# Substitutions in a nanobody designed against FlaG

Target, the flagellar protein FlaG from Acidaminococcus (possibly a single domain of it): MTNMKHRDPKTDDIYMISDRKGWRKTREGQKMTLELNEEQRAELARLQALDAKQKARVLELLENTLSAADVHVFLTLDDSKETVTISYLESCKPNKVVNINLDNPMAMLVDIFKSAGRDLLEEA

Starting nanobody: QVQLQESGGGLVQAGGSLRLSCAASGSDFDIEEAGWYRQAPGKQREFVAISHDTSTKYAGSVKGRFTISRDNAKNTVYLQMNSLEPEDTAVYYCNVQIDDDAYWGQGTQVTVSA

Here is the predicted structure of the unmutated complex.
Amino acid sequence: MTNMKHRDPKTDDIYMISDRKGWRKTREGQKMTLELNEEQRAELARLQALDAKQKARVLELLENTLSAADVHVFLTLDDSKETVTISYLESCKPNKVVNINLDNPMAMLVDIFKSAGRDLLEEA
Amino acid sequence: QVQLQESGGGLVQAGGSLRLSCAASGSDFDIEEAGWYRQAPGKQREFVAISHDTSTKYAGSVKGRFTISRDNAKNTVYLQMNSLEPEDTAVYYCNVQIDDDAYWGQGTQVTVSA
């Protein structure tokens, strides 16, 4: 239950900012991260790990959606490098690496299609 | 400089098992991605399995029967093939990506008799 009354108010502020708009990429977000104490850094890491899990799930769903359109790829998230690798399972052309930065899952999808949309269309 | 040595193929009866190996040798390197593909006579090469970091994916026709794995200490990639069917008969190729270059093995024949 994410609406627990024991949540630290400052941690809630960090979570809301970091979850919504790619805040971790902004100058303000980076400065606030450097000012965090150990507890706050641990909570931010927990929130970032949850975000990475959501991204991985979204990529799995995208793989399935593309497969239904006869586009066969394997999408691999490396959240620490802030990349998604596209492996082409039938054409075997070179892998495509897409920089996603610390985007939320929706922004990640936008980055993928901006960078690789033409390549994916060619697989169809 | 990277050399791939495939082994483990052969003749097996339907329902049997085989384990294919693909050993990479050369200078120091990290295998980022490894995969197995196969080509049956008169057919196009098709995807079988892929491993990238800790994630894996399988072709639908082999899911649940085949398992890709890696031994990082030996720089070796494996394909464990269980419950083999005559339709699995093909030349199997390993593919690895090292330092942004892709390498292919020479292929190993797997023949599954009825």

The site was mostly strand surface, including FlaG residues F74, T76, T85 and S87, with E63 on a helix and L89, C92 and N95 in loops. The nanobody's CDR2 lay over F74, its CDR1 and CDR3 reached N95, and its framework residues Y37, F47 and W104 rested against L89 or C92. Numbering runs sequentially along each chain, without an antibody scheme. All structures and binding outcomes here were computed, and none was measured.

## 1. K57P

K57P left the nanobody a weaker predicted binder than the starting design. In CDR2, K57 had formed a salt bridge with target E63 while packing against F74 and L89. Proline offers neither the charge nor the reach, and it constrains the backbone. The variant could not be placed reliably, so the cause remains an inference.

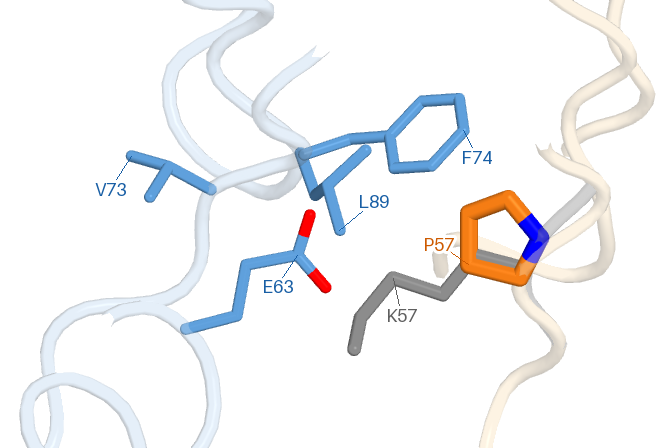
K57P overlaid on the earlier pose, with the old side chain gray, the new one orange and target residues E63, V73, F74 and L89 blue. In every panel, a dashed line is a polar contact in that particular model; only those that persist from model to model count as bonds in the text.

## 2. H52M and K57V

Placed in the running best, H52M and K57V appeared unfavorable to predicted binding, and no dependable pose emerged. The ring of H52, in CDR2, had lain against target F74, T76 and T85. Methionine replaced it with a flexible chain, while valine removed the charge that paired with E63. Either change could have been responsible.

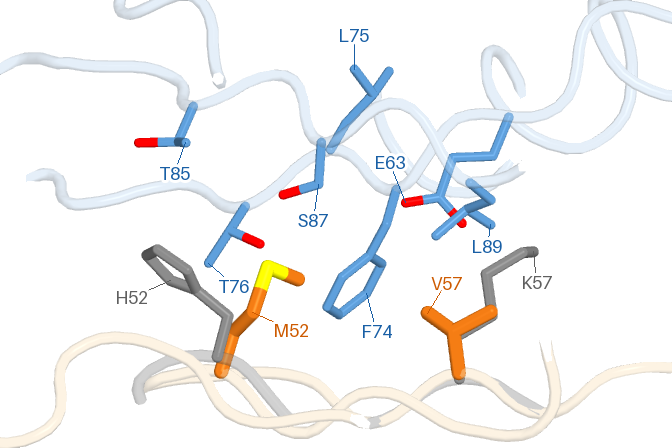
H52M and K57V overlaid on the earlier pose, near target E63, F74, T76, T85 and L89.

## 3. I50M and H52Q

Predicted affinity was compromised with I50M and H52Q. The CDR2 residue I50 had packed against target F74 and L89, and H52 had also covered F74. Two more flexible side chains may have fitted this hydrophobic patch less well, but the model settled on no clear arrangement.

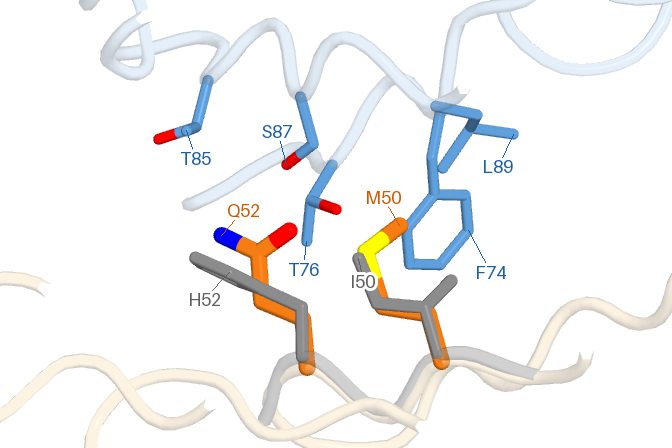
I50M and H52Q overlaid on the earlier pose, near target F74, T76, T85 and L89.

## 4. I50V and S55G

With I50V and S55G, modelled target engagement fell below that of the running best, and the placement was uncertain. Both CDR2 positions had touched target F74. Valine is one carbon smaller than isoleucine and glycine has no side chain, so the pair plausibly left that ring less well covered.

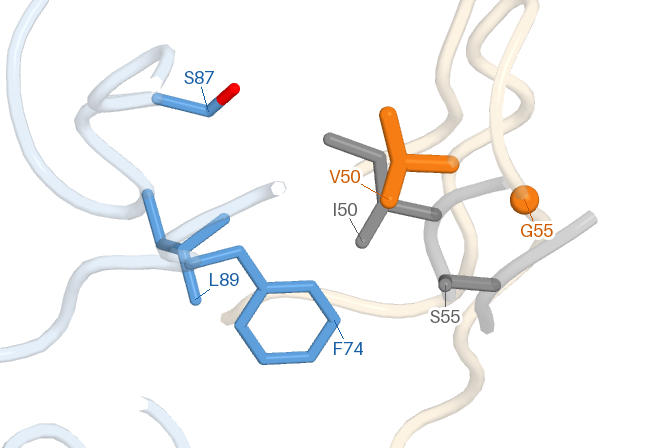
I50V and S55G near target F74, S87 and L89.

## 5. I50W

I50W gave a weaker predicted binder, with no trustworthy pose. Tryptophan is hydrophobic too, but its broad, rigid rings may not have fitted where isoleucine met target F74 and L89.

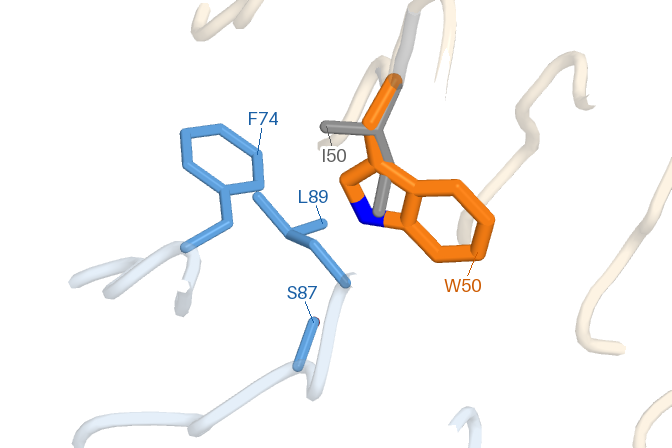
I50W overlaid on the earlier pose, near target F74, S87 and L89.

## 6. A102H

A102H appeared favorable to predicted binding and became part of the running best. The CDR3 alanine had made no lasting contact with FlaG, whereas histidine hydrogen-bonded to target N95. A longer side chain able to donate or accept a hydrogen bond suited that amide, which probably explains the gain.

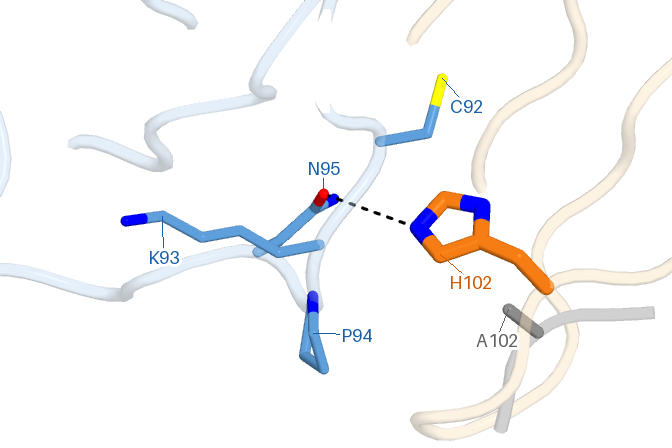
A102H beside the target loop of C92, K93, P94 and N95.

## 7. H102N

Predicted affinity dropped with H102N, so the histidine stayed. Asparagine lost the hydrogen bond to target N95 and only grazed P94, although nanobody Y37 gained a bond to the backbone of target L89. Polarity alone seemed insufficient here, perhaps because the shorter side chain could not reach its partner.

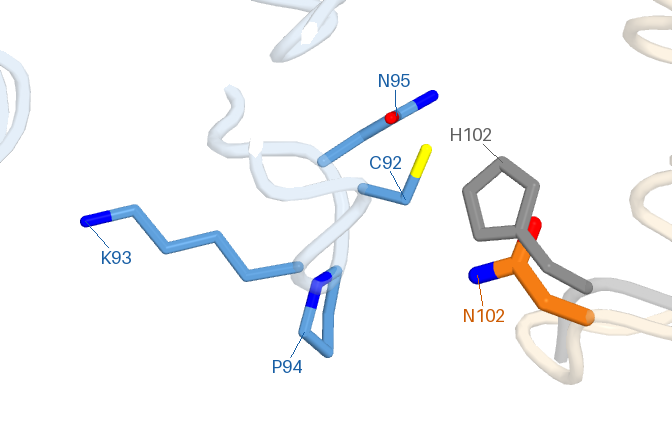
H102N beside target C92, K93, P94 and N95.

## 8. K57E

K57E reduced modelled engagement sharply, and the complex could no longer be predicted with confidence. The substitution put a negative charge where lysine had paired with target E63. Repulsion between the two glutamates is a likely contributor, on top of the lost salt bridge.

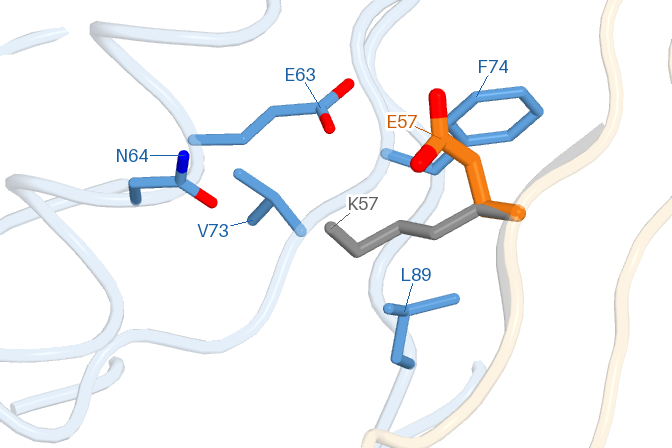
K57E overlaid on the earlier pose, near target E63, V73, F74 and L89.

## 9. E33Q

E33Q made the nanobody a stronger predicted binder and was carried forward. In CDR1, glutamine kept the glutamate's hydrogen bonds to target S87 and N95. Elsewhere, nanobody Y37 gained packing and a backbone hydrogen bond with target L89, and D100 settled against target P94, while Q97 lost its bond to N95. The contacts offer no single explanation, though a neutral amide may be easier to bury against uncharged partners.

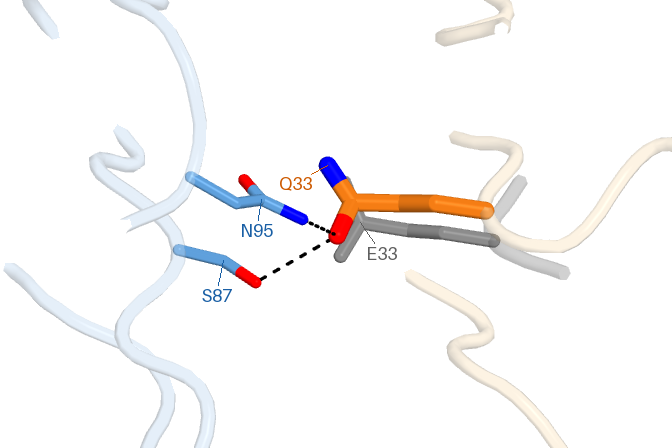
E33Q beside target S87 and N95.

## 10. S55K

In the running best, S55K appeared unfavorable to predicted binding. Lysine kept the serine's contact with target F74 and added one with T76, so the contacts alone do not account for the decline. It formed no salt bridge, and may have paid for bringing an unpaired charge to the interface.

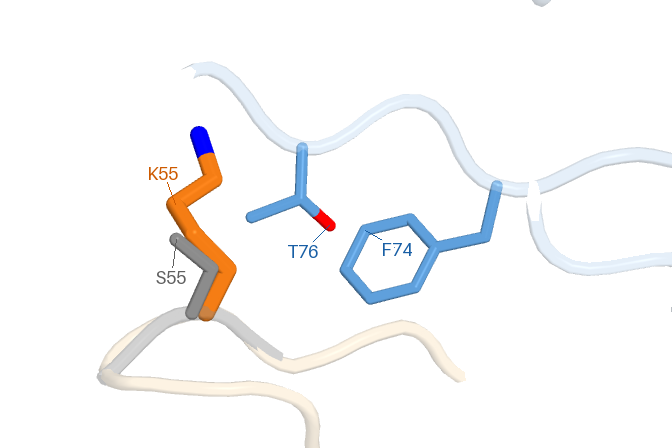
S55K beside target F74 and T76.

## 11. S55K and Q97W

Predicted affinity improved with S55K and Q97W together, and both entered the running best. In CDR3, Q97 had rested only on target N95, whereas tryptophan spread across T85, N95 and V97. This time K55 formed a salt bridge with target E63 and a hydrogen bond to the L75 backbone, while still touching F74.

Nanobody K57 also bonded to the target V73 backbone, and H102 regained its bond to N95. Nanobody Y37 lost its contacts with L89, and R45 its bond to the target E90 backbone. Since S55K alone had fared worse in the same background, the tryptophan made the difference, possibly by seating the nanobody so that the lysine could reach E63. Q97W was not tried alone.

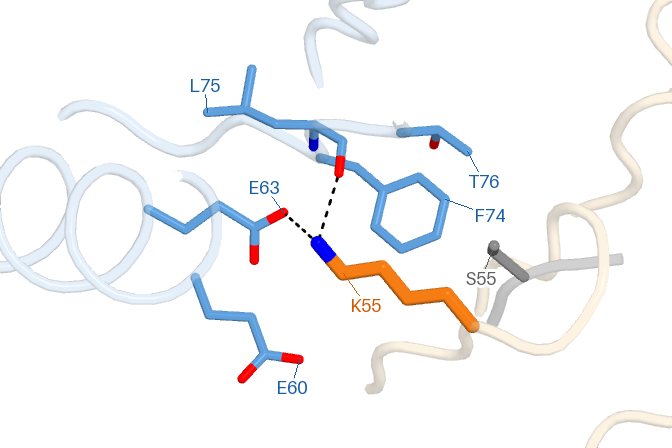
The S55K substitution of this pair, near target E63, F74, L75 and T76.

## 12. Q33V and S51E

With Q33V and S51E, modelled engagement was comparable to the running best, which stayed unchanged. Valine gave up the hydrogen bonds to target S87 and N95, and CDR2 position 51 only brushed F74 with either side chain. Nanobody H52 gained a hydrogen bond to target T76, K55 packed against that same residue, and W97 traded target T85 and V97 for P94. These gains and losses may have cancelled.

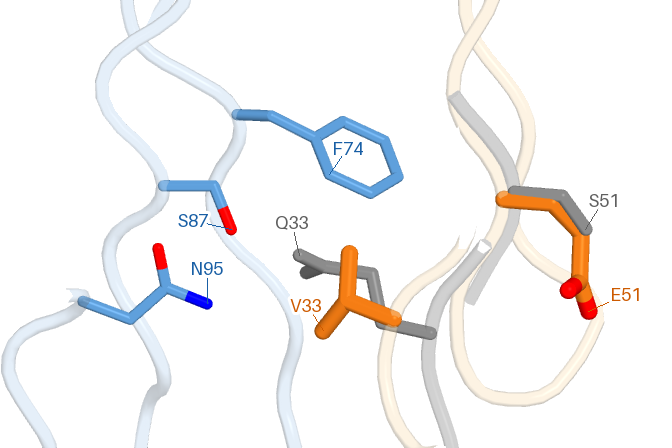
Q33V and S51E near target F74, S87 and N95.

## 13. E32A

E32A left an equally good predicted binder and was not kept. The CDR1 glutamate had made only glancing contact with target K81, and alanine made no persistent contact. Despite their opposite charges, that pair apparently contributed little.

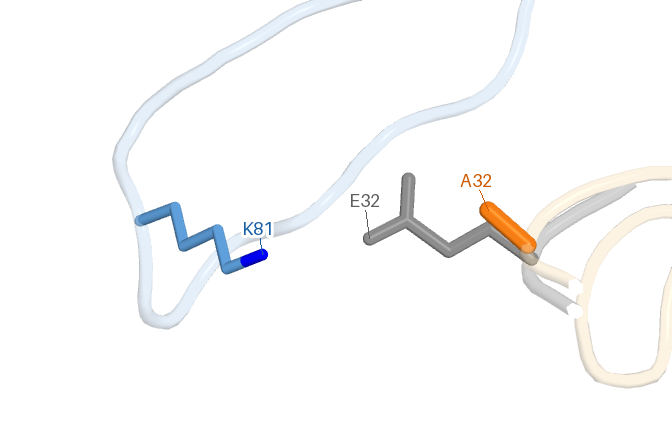
E32A near target K81.

## 14. I50T and K55R

I50T and K55R together appeared strongly unfavorable to predicted binding. Threonine still touched target F74 and L89, and arginine reproduced the lysine's contacts with E63, F74 and L75, but the pose shifted. Nanobody Q33 lost its bond to N95, K57 its bond to V73, and W97 its packing on T85. New contacts from Y37, F47 and K57 to target L89, H72 and S67, respectively, did not compensate. A hydroxyl in the hydrophobic patch or the bulkier arginine could have been the cause.

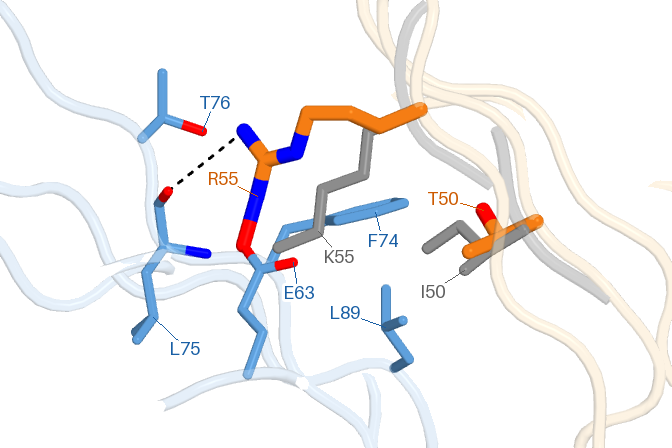
I50T and K55R near target E63, F74, L75 and L89, with the old binder overlaid on the new pose.

## 15. K57V

Predicted affinity was severely compromised by K57V. Valine retained contact with target F74 but lost the E63 salt bridge, the hydrogen bond to the V73 backbone and the packing on L89. Even with K55 available, position 57 seemed to need both lysine's length and its charge, consistent with the proline and glutamate results.

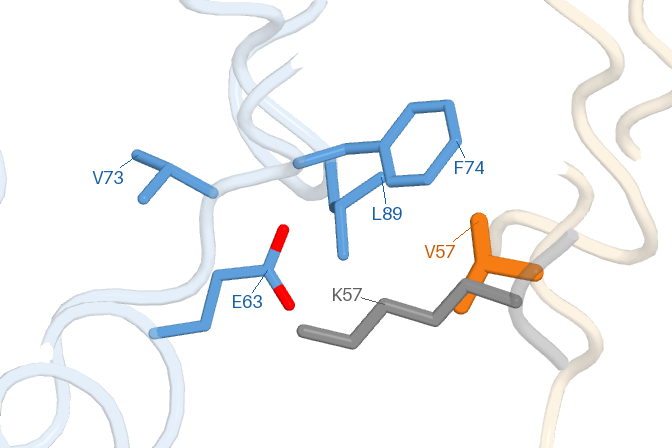
K57V near target E63, V73, F74 and L89.

## 16. I50H and K55G

I50H and K55G greatly reduced modelled engagement and yielded no credible pose. Histidine brought a polar ring to the spot facing target F74 and L89, while glycine removed the side chain that had reached E63 and the L75 backbone. Their separate effects could not be resolved.

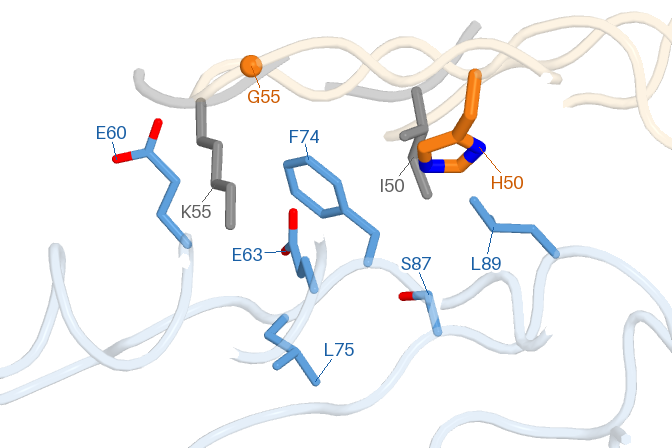
I50H and K55G near target E63, F74, L75 and L89.

## 17. D100E

D100E left predicted binding about the same and was not adopted. In this background, neither acidic residue at this CDR3 position held a stable contact with FlaG, so the extra methylene presumably had little to act on.

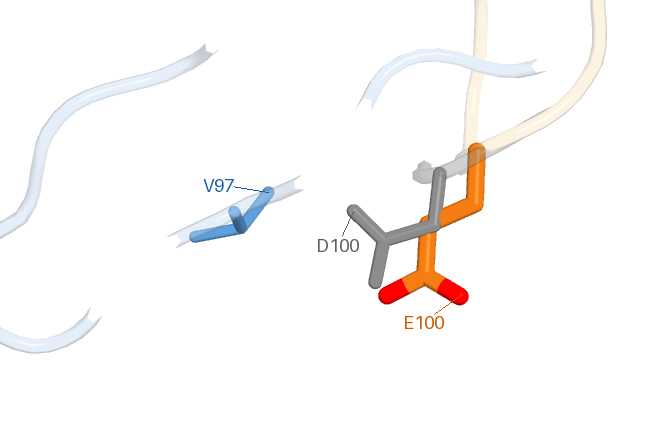
D100E near target V97.

## The resulting design

The best design overall was candidate 11, carrying E33Q, S55K, Q97W and A102H. It was predicted to bind far better than the start, although confidence in its interface was only moderate.

Final nanobody: QVQLQESGGGLVQAGGSLRLSCAASGSDFDIEQAGWYRQAPGKQREFVAISHDTKTKYAGSVKGRFTISRDNAKNTVYLQMNSLEPEDTAVYYCNVWIDDDHYWGQGTQVTVSA

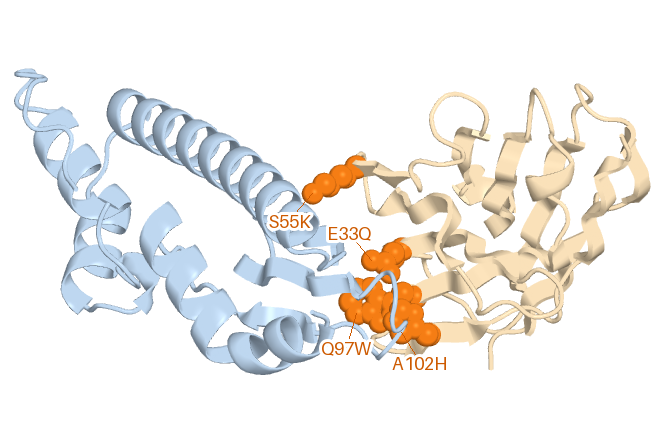
The final complex, with FlaG pale blue, the nanobody pale orange and the side chains that differ from the start as orange spheres.

## What FlaG wants from a binder

The predictions favored a CDR2 that covered target F74 and L89 and brought positive charge to E63. Lysine at nanobody position 57 was the clearest preference, since proline, valine and glutamate each did worse as single substitutions. Isoleucine at 50 and histidine at 52 were never bettered, although, apart from I50W, their replacements always came with a second change. Lysine at 55 belonged in the design only alongside tryptophan at 97, whose broad face covered target T85, N95 and V97.

Around target N95, the models preferred histidine to alanine or asparagine at nanobody position 102, and glutamine to glutamate at 33, though valine there was tolerated together with S51E. Framework Y37, F47 and W104 completed the interface against target C92 and L89 but were never varied, while positions 32 and 100 were indifferent to the changes tried. The predictions argued against an acidic or short side chain at 57, a bulky one at 50 and, less certainly, anything smaller or more polar than isoleucine at that position.